Biochemist: The target is a DUF86 domain-containing protein from Sphingobium: MLAEDRDLAYLQTIVLLAERIKAHLDKVTVAQFMDSYDDIDLLSYRLSMVGEYANKLSASFRASHDHMPWIAMIGLRNIVAHEYARVDPGRIWATATDDLAALEQLCRDQIKLREP

The starting binder is a nanobody: QVQLVETGGGLVQPGGSLRLSCTASGYTFGSYIMNWVRQAPGKGLEWLSGISASSGKAYYVDSVKGRFTISRDNAKNTLYLQMNSLQPDDTAVYFCARERPFSLGRARDYWGQGTQVTVSS

Computed backbone of the complex, before any changes:
């Protein structure tokens, strides 16, 4: 099995996570989110999984798209897991609403290139 | 070639107001979370406020909530900080900074030179 075949599955998982994040944020206002531990925890988890799957992408894939902040994305899981009480919910919200779109678009474009 | 230039600092009496501006160039301003950070004399950097790029949602450290208002005008590539009810403890150099995407506010990759705010009677 080629390394590109494994990357395809990871790209698809990142897109799925981005879609689930968007669906979640469509159901709540930022005010409701800021006042809800369950919503904060759910979004934090999904962002940490985006980081995990960014880490699973091949090194050659990440090197060929070095305009993306891979180190920061990969580090999301560590921040969420180890600094839970210090993570600002507003920063979690802003990451999902502002930073995620570029990664999602890259993943969608790369999936499209790999489809027959 | 990323440049951030702060203006609007000065001397103000306790209870007074100032509005800071930060003009950005060399990047797509509307794609980045932007921050205000200050450094009081003899102290470390203190993050104050951030504002999202697309939604314009603002967030603040507790000590400035209700007194400071961050805003941005993406068409003018300008970040603002309206500071009201200033007290001597607000005396500091105020910096705008560009937040590194996905850093959750833990990294800023470009900074202005800062503008001095002095609150004294």
């Amino acid at each position: 099995m080629l390394a590109e075949d494994r990357d395809l599955a990871y790209l698809q998982t990142i897109v799925l996570l981005a879609e689930r994040i968007k669906a979640h944020l469509d159901k709540v206002t930022v005010a409701q989110f800021m006042d809800s531990y369950d919503d904060i925890d759910l979004l934090s988890y999904r962002l940490s999984m985006v980081g995990e799957y960014a880490n699973k992408l091949s090194a050659s894939f990440r090197a060929s798209h070095d305009h993306m902040p891979w180190i920061a994305m990969i580090g999301l899981r560590n921040i969420v897991a180890h600094e839970y009480a210090r993570v600002d919910p507003g920063r979690i919200w802003a990451t999902a609403t502002d930073d995620l779109a570029a990664l999602e678009q890259l993943c969608r474009d790369q999936i499209k290139l790999r489809e027959p | 070639q990323v440049q951030l230039v702060e203006t609007g600092g000065g001397l103000v009496q306790p209870g007074g107001s100032l509005r800071l501006s930060c003009t950005a160039s060399g990047y797509t301003f509307g794609s980045y979370i932007m921050n205000w950070v200050r450094q009081a004399p003899g102290k470390g950097l203190e993050w104050l406020s951030g504002i999202s790029a697309s939604s314009g949602k603002a967030y603040y450290v507790d000590s400035v909530k209700g007194r400071f208002t961050i805003s941005r005008d993406n068409a003018k590539n300008t970040l603002y900080l309206q500071m009201n009810s200033l007290q001597p403890d607000d005396t500091a150099v105020y910096f705008c900074a560009r937040e590194r995407p996905f850093s959750l506010g833990r990294a800023r990759d470009y900074w202005g030179q800062g503008t001095q705010v002095t609150v004294s009677s």

How does it sit on the target?

Structural biologist: It has no reliable placement. All structures and shifts in binding here are computed, with no measurement to confirm them. Each trial is compared with the template, meaning the best design so far. Residues are numbered sequentially along each chain, not by an antibody scheme.

Biochemist: What does the replacement A53L do in CDR2?

Structural biologist: Predicted binding is weaker. Neither version settles into a clear pose, so contacts cannot explain why.

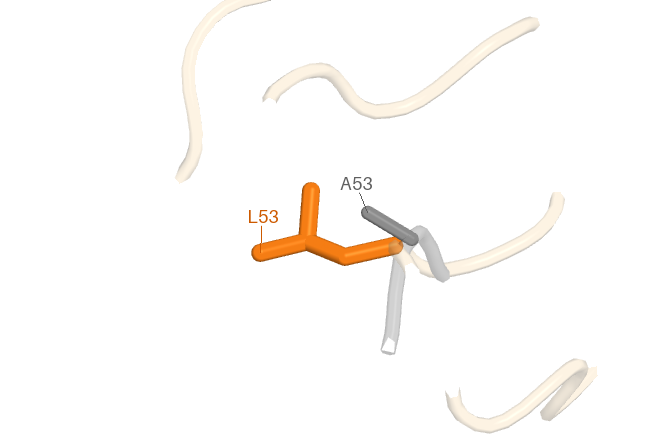
A53L, old side chain gray and new orange, with no target residue (blue in other close-ups) near enough to draw. Dashes in these pictures mark polar contacts in a single prediction; some don't hold up in repeat predictions, and the text doesn't count them.

Biochemist: And F102M, in CDR3?

Structural biologist: It scores below the template. A flexible chain replaces an aromatic ring, and the placement stays uncertain.

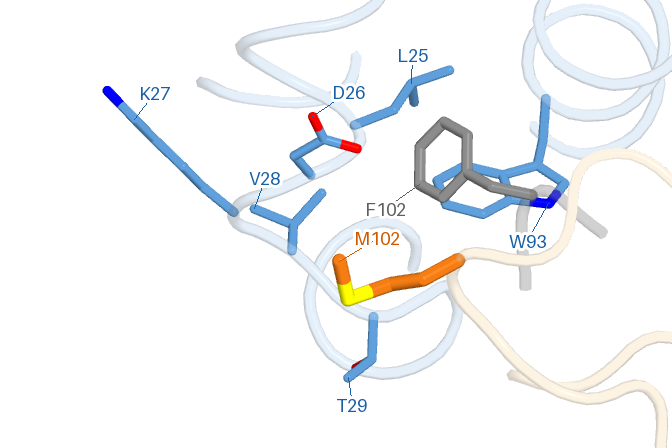
F102M in the variant's pose, with target Leu25, Val28 and Trp93.

Biochemist: What about N35Y in CDR1 with K57T in CDR2?

Structural biologist: The pair comes out behind in the prediction. There is still no dependable pose, and neither replacement can be blamed alone.

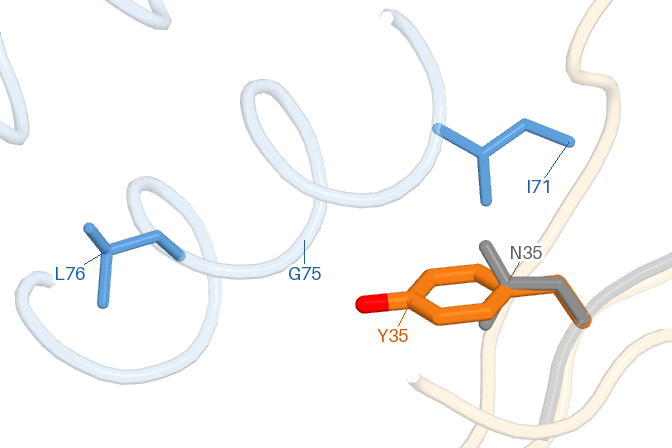
N35Y in the variant's pose, with target Ile71, Gly75 and Leu76.

Biochemist: How does L104T fare in CDR3?

Structural biologist: Computed binding goes down. Threonine offers less hydrophobic surface, but without a trustworthy pose that explanation is a guess.

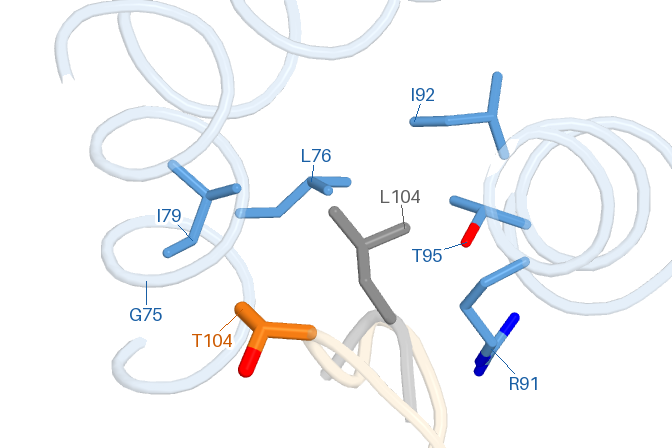
L104T with target Leu76, Ile79 and Ile92.

Biochemist: And I33F, in CDR1?

Structural biologist: Predicted affinity rises, and this becomes the template. The binder now takes a defined position, with its Phe33 against target Arg91 and Ala94. A broad, flat ring plausibly covers the arginine side chain and alanine methyl better than branched isoleucine does.

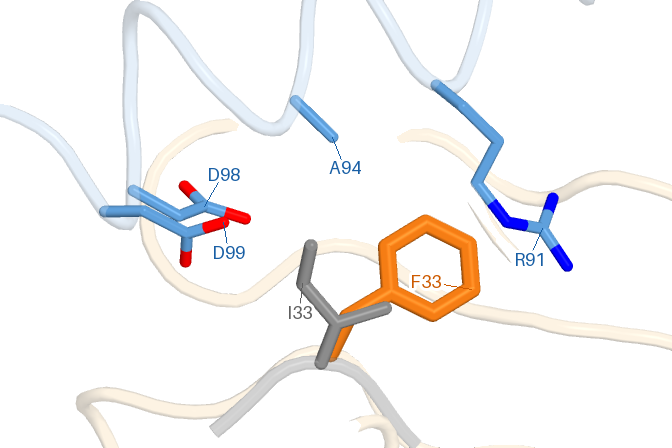
I33F with target Arg91, Ala94, Asp98 and Asp99.

Biochemist: What happens with S52K in CDR2?

Structural biologist: It scores far below the template. The binder's Ser52 grazes target Ala94 and Asp98, whereas lysine leaves the pose unresolved. Despite the nearby acid, there is probably too little room for a long side chain.

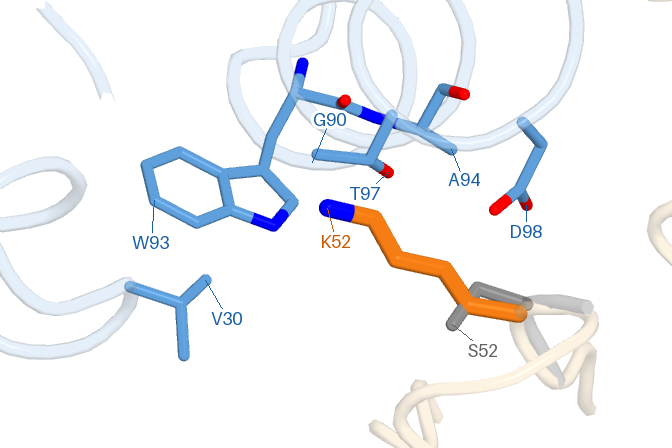
S52K overlaid on the template's pose, with target Trp93, Ala94 and Asp98.

Biochemist: And G105M, in CDR3?

Structural biologist: Predicted binding is weaker. Glycine just brushes target Arg91, and with methionine the placement becomes uncertain. The loop may need glycine's small size or backbone freedom.

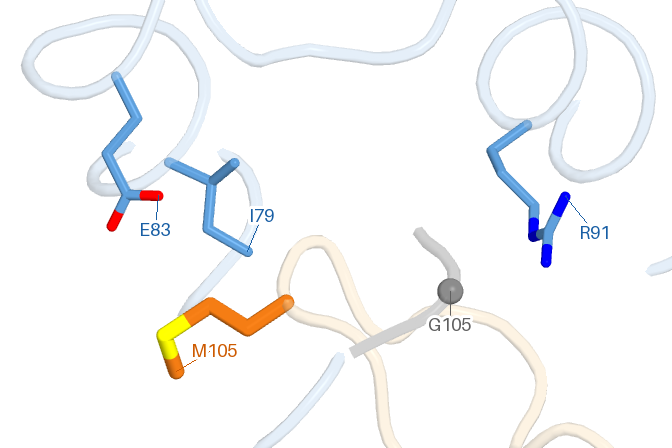
G105M overlaid on the template's pose, with target Ile79, Glu83 and Arg91.

Biochemist: What about R106S, next door?

Structural biologist: Computed binding goes down. The binder's Arg106 lies against target Ile79 and forms a salt bridge with target Glu83. Serine has neither the reach nor the charge, which may be why no clear pose remains.

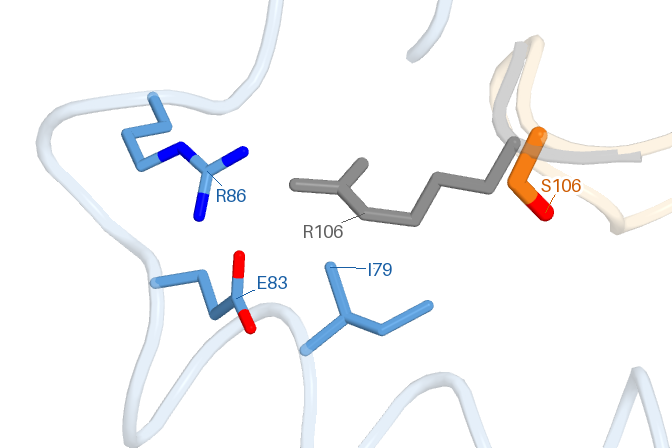
R106S with target Ile79, Glu83 and Arg86.

Biochemist: How does E99D do in CDR3?

Structural biologist: Predicted affinity falls sharply. The binder's Glu99 rests against target Arg91 and forms a salt bridge with it, while aspartate gives no reliable pose. The charge is unchanged, so glutamate's extra methylene probably supplies necessary reach.

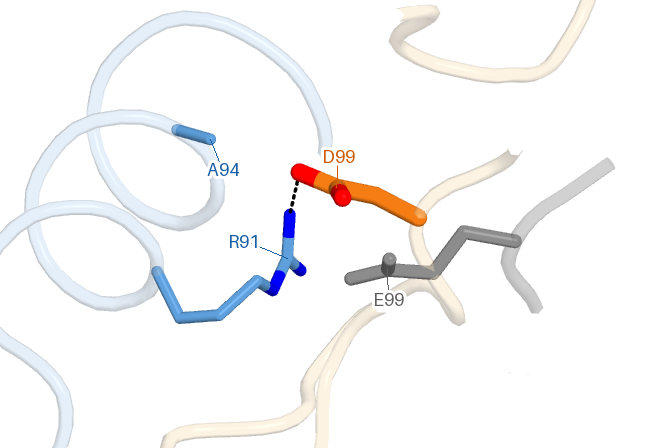
E99D with target Arg91 and Ala94.

Biochemist: And K57Y, in CDR2?

Structural biologist: It comes out ahead in the prediction and becomes the template. Lysine leans on target Val30, whereas tyrosine sits against target Asp88 and Gly90 and hydrogen-bonds to that aspartate. A ring with a polar tip seems to suit this spot. Elsewhere, the binder's Phe33 shifts from target Arg91 to Asp98 and Asp99. The binder's Tyr59 gives up its packing and backbone hydrogen bond with target Gly90 to lie against Arg91.

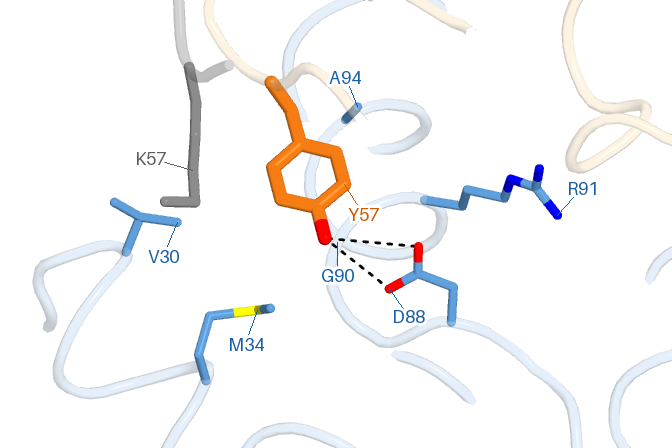
K57Y with target Val30, Asp88 and Gly90.

Biochemist: What does A53L do on this template?

Structural biologist: Predicted binding is much weaker. Alanine touches target Asp98 and hydrogen-bonds to it through the binder's backbone. Leucine keeps the contact but loses the bond, and the binder's Ser54 loses its backbone and side-chain bonds to the same aspartate. The bulk probably displaces the loop. New contacts, including a hydrogen bond from binder Asn35 to target Arg91, do not compensate.

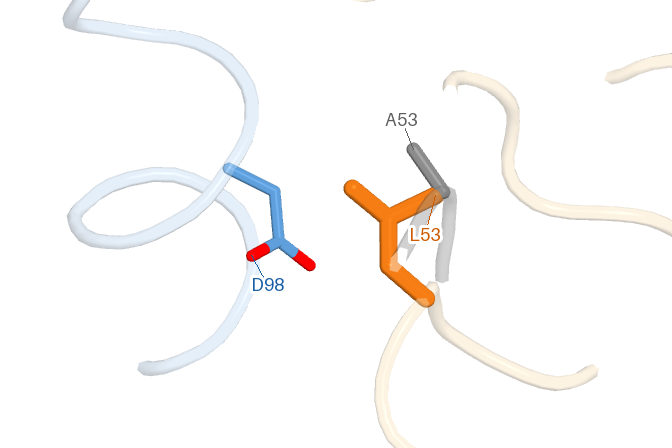
A53L with target Asp98.

Biochemist: And R108F, in CDR3?

Structural biologist: It scores about level with the template, which stays as it is. Neither side chain makes lasting contact with the target.

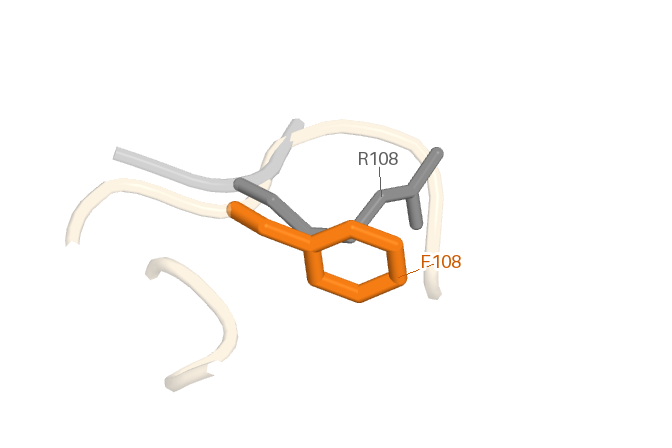
R108F, with no target residue near enough to draw.

Biochemist: What about S55G with Y59D, both in CDR2?

Structural biologist: Computed binding goes up, and both are carried forward. Binder position 55 has no persistent contact either way. At position 59, tyrosine's packing against target Arg91 gives way to an aspartate near target Asp88, a pairing that should repel.

The benefit may be indirect: the binder's Phe33 and Glu99 regain packing against target Arg91, and its Asn35 hydrogen-bonds to that arginine. Meanwhile Phe33 leaves target Asp98 and Asp99, and binder Ser54 loses its backbone bond to Asp98. Neither replacement can take the credit alone.

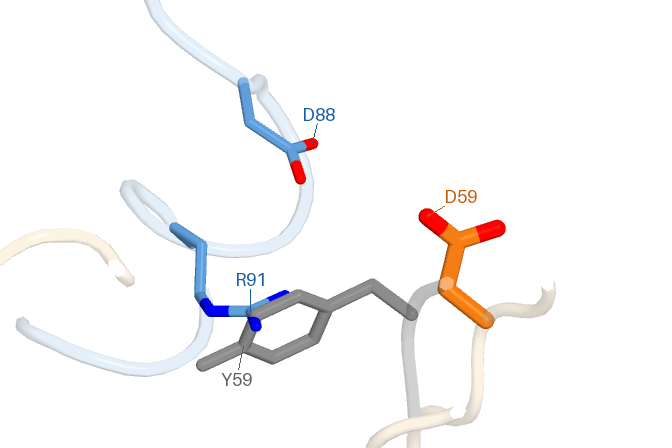
Y59D with target Asp88 and Arg91.

Biochemist: How do Y57E and L104R fare together?

Structural biologist: They come out far behind in the prediction. In the template, Tyr57 lies against target Met34 and Gly90, and Leu104 nestles among target Leu76, Ile79, Arg91 and Ile92. The variant has no settled pose. Charges likely suit these largely nonpolar contacts poorly, though the two effects cannot be separated.

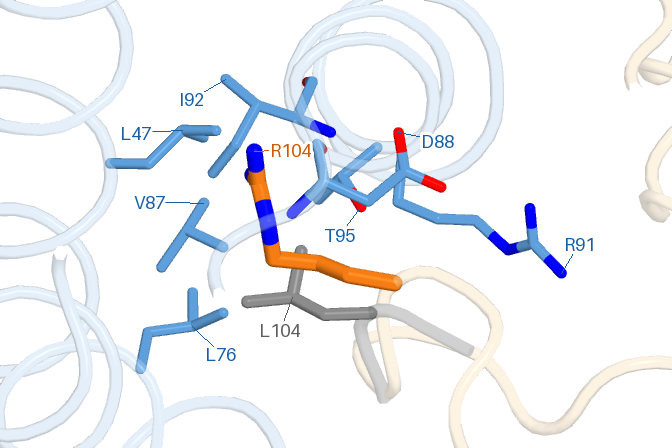
L104R overlaid on the template's pose, with target Leu76, Arg91 and Ile92.

Biochemist: And F33T?

Structural biologist: Predicted affinity falls steeply. Phenylalanine covers target Arg91 and Ala94, while threonine only skims Ala94 and Asp98. The binder's Asn35 also loses its hydrogen bond to Arg91. Threonine appears too small to stand in for the ring.

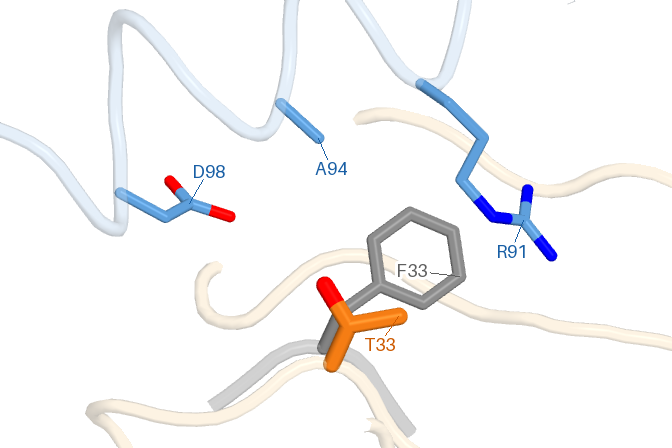
F33T with target Arg91, Ala94 and Asp98.

Biochemist: What does S103F do in CDR3?

Structural biologist: It scores far below the template. Serine lightly touches target Ala72, and phenylalanine leaves the placement in doubt, perhaps by crowding the loop against that helix.

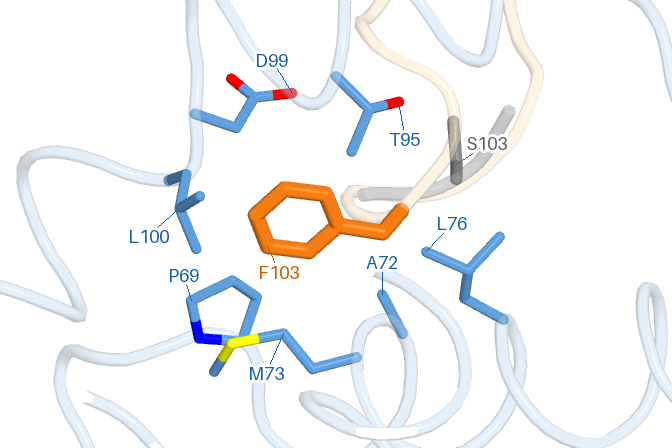
S103F with target Ala72, Met73 and Leu76.

Biochemist: And F33I, restoring the starting residue?

Structural biologist: Computed binding goes down a long way. Isoleucine contacts target Ala94 and Asp98 but misses Arg91, which the ring reaches. Gains elsewhere, including a salt bridge from binder Asp59 to target Arg91, do not make up for it. This suggests that the ring's shape matters beyond hydrophobicity.

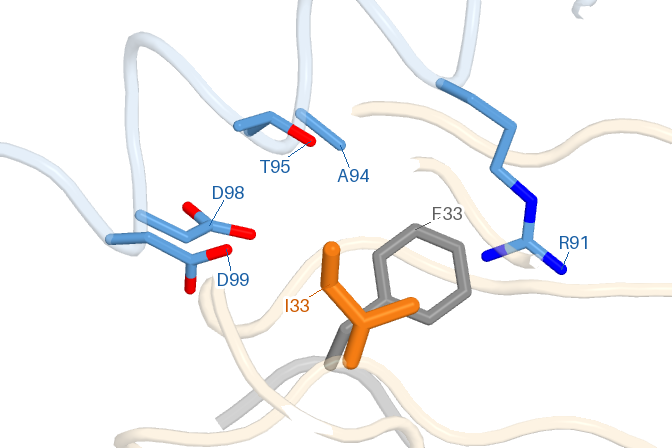
F33I with target Arg91, Ala94 and Asp98.

Biochemist: What about S103I?

Structural biologist: Predicted binding is much weaker. Serine's glancing contact with target Ala72 gives way to an unresolved pose, as with phenylalanine. The position probably needs something small or polar.

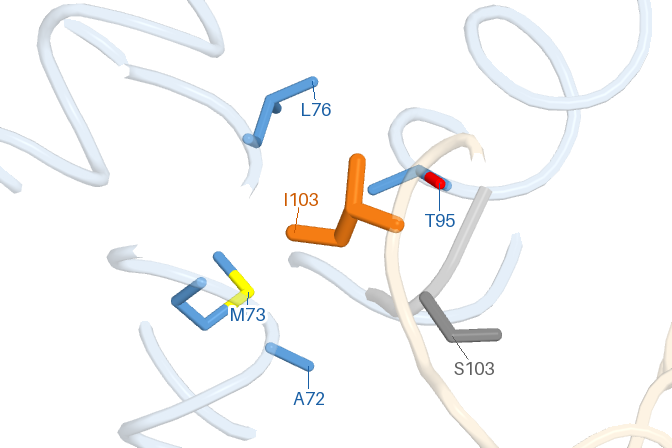
S103I with target Ala72, Met73, Leu76 and Thr95.

Biochemist: Which design is best overall?

Structural biologist: The one carrying I33F, S55G, K57Y and Y59D, which scores far above the start and has a confidently predicted interface: QVQLVETGGGLVQPGGSLRLSCTASGYTFGSYFMNWVRQAPGKGLEWLSGISASGGYADYVDSVKGRFTISRDNAKNTLYLQMNSLQPDDTAVYFCARERPFSLGRARDYWGQGTQVTVSS

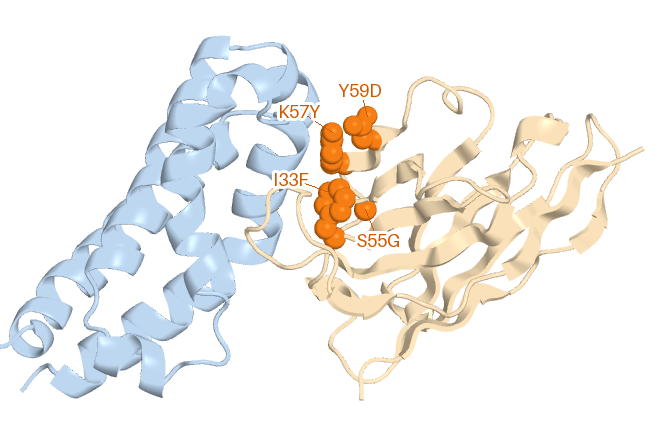
The final complex, target pale blue and binder pale orange, with side chains that differ from the start as orange spheres.

Biochemist: So what does this target want from a binder?

Structural biologist: The predictions favor surrounding target Arg91 with an aromatic ring at binder position 33, a hydrogen-bonding asparagine at 35 and a glutamate at 99. In CDR2, they favor a small Ala53 whose backbone can reach target Asp98, and Tyr57 against target Met34 and Gly90.

In CDR3, they favor hydrophobic side chains against the target's helices: binder Phe102 among target Ala72, Met73, Thr95 and Leu100, and binder Leu104 beside target Leu76, Ile79 and Ile92. The binder's long, positive Arg106 pairs with target Glu83.

They disfavor bulk at binder positions 52, 53, 103 and 105, shorter side chains at 99 and 106, losing the ring at 33, and putting charges at 57 and 104 together.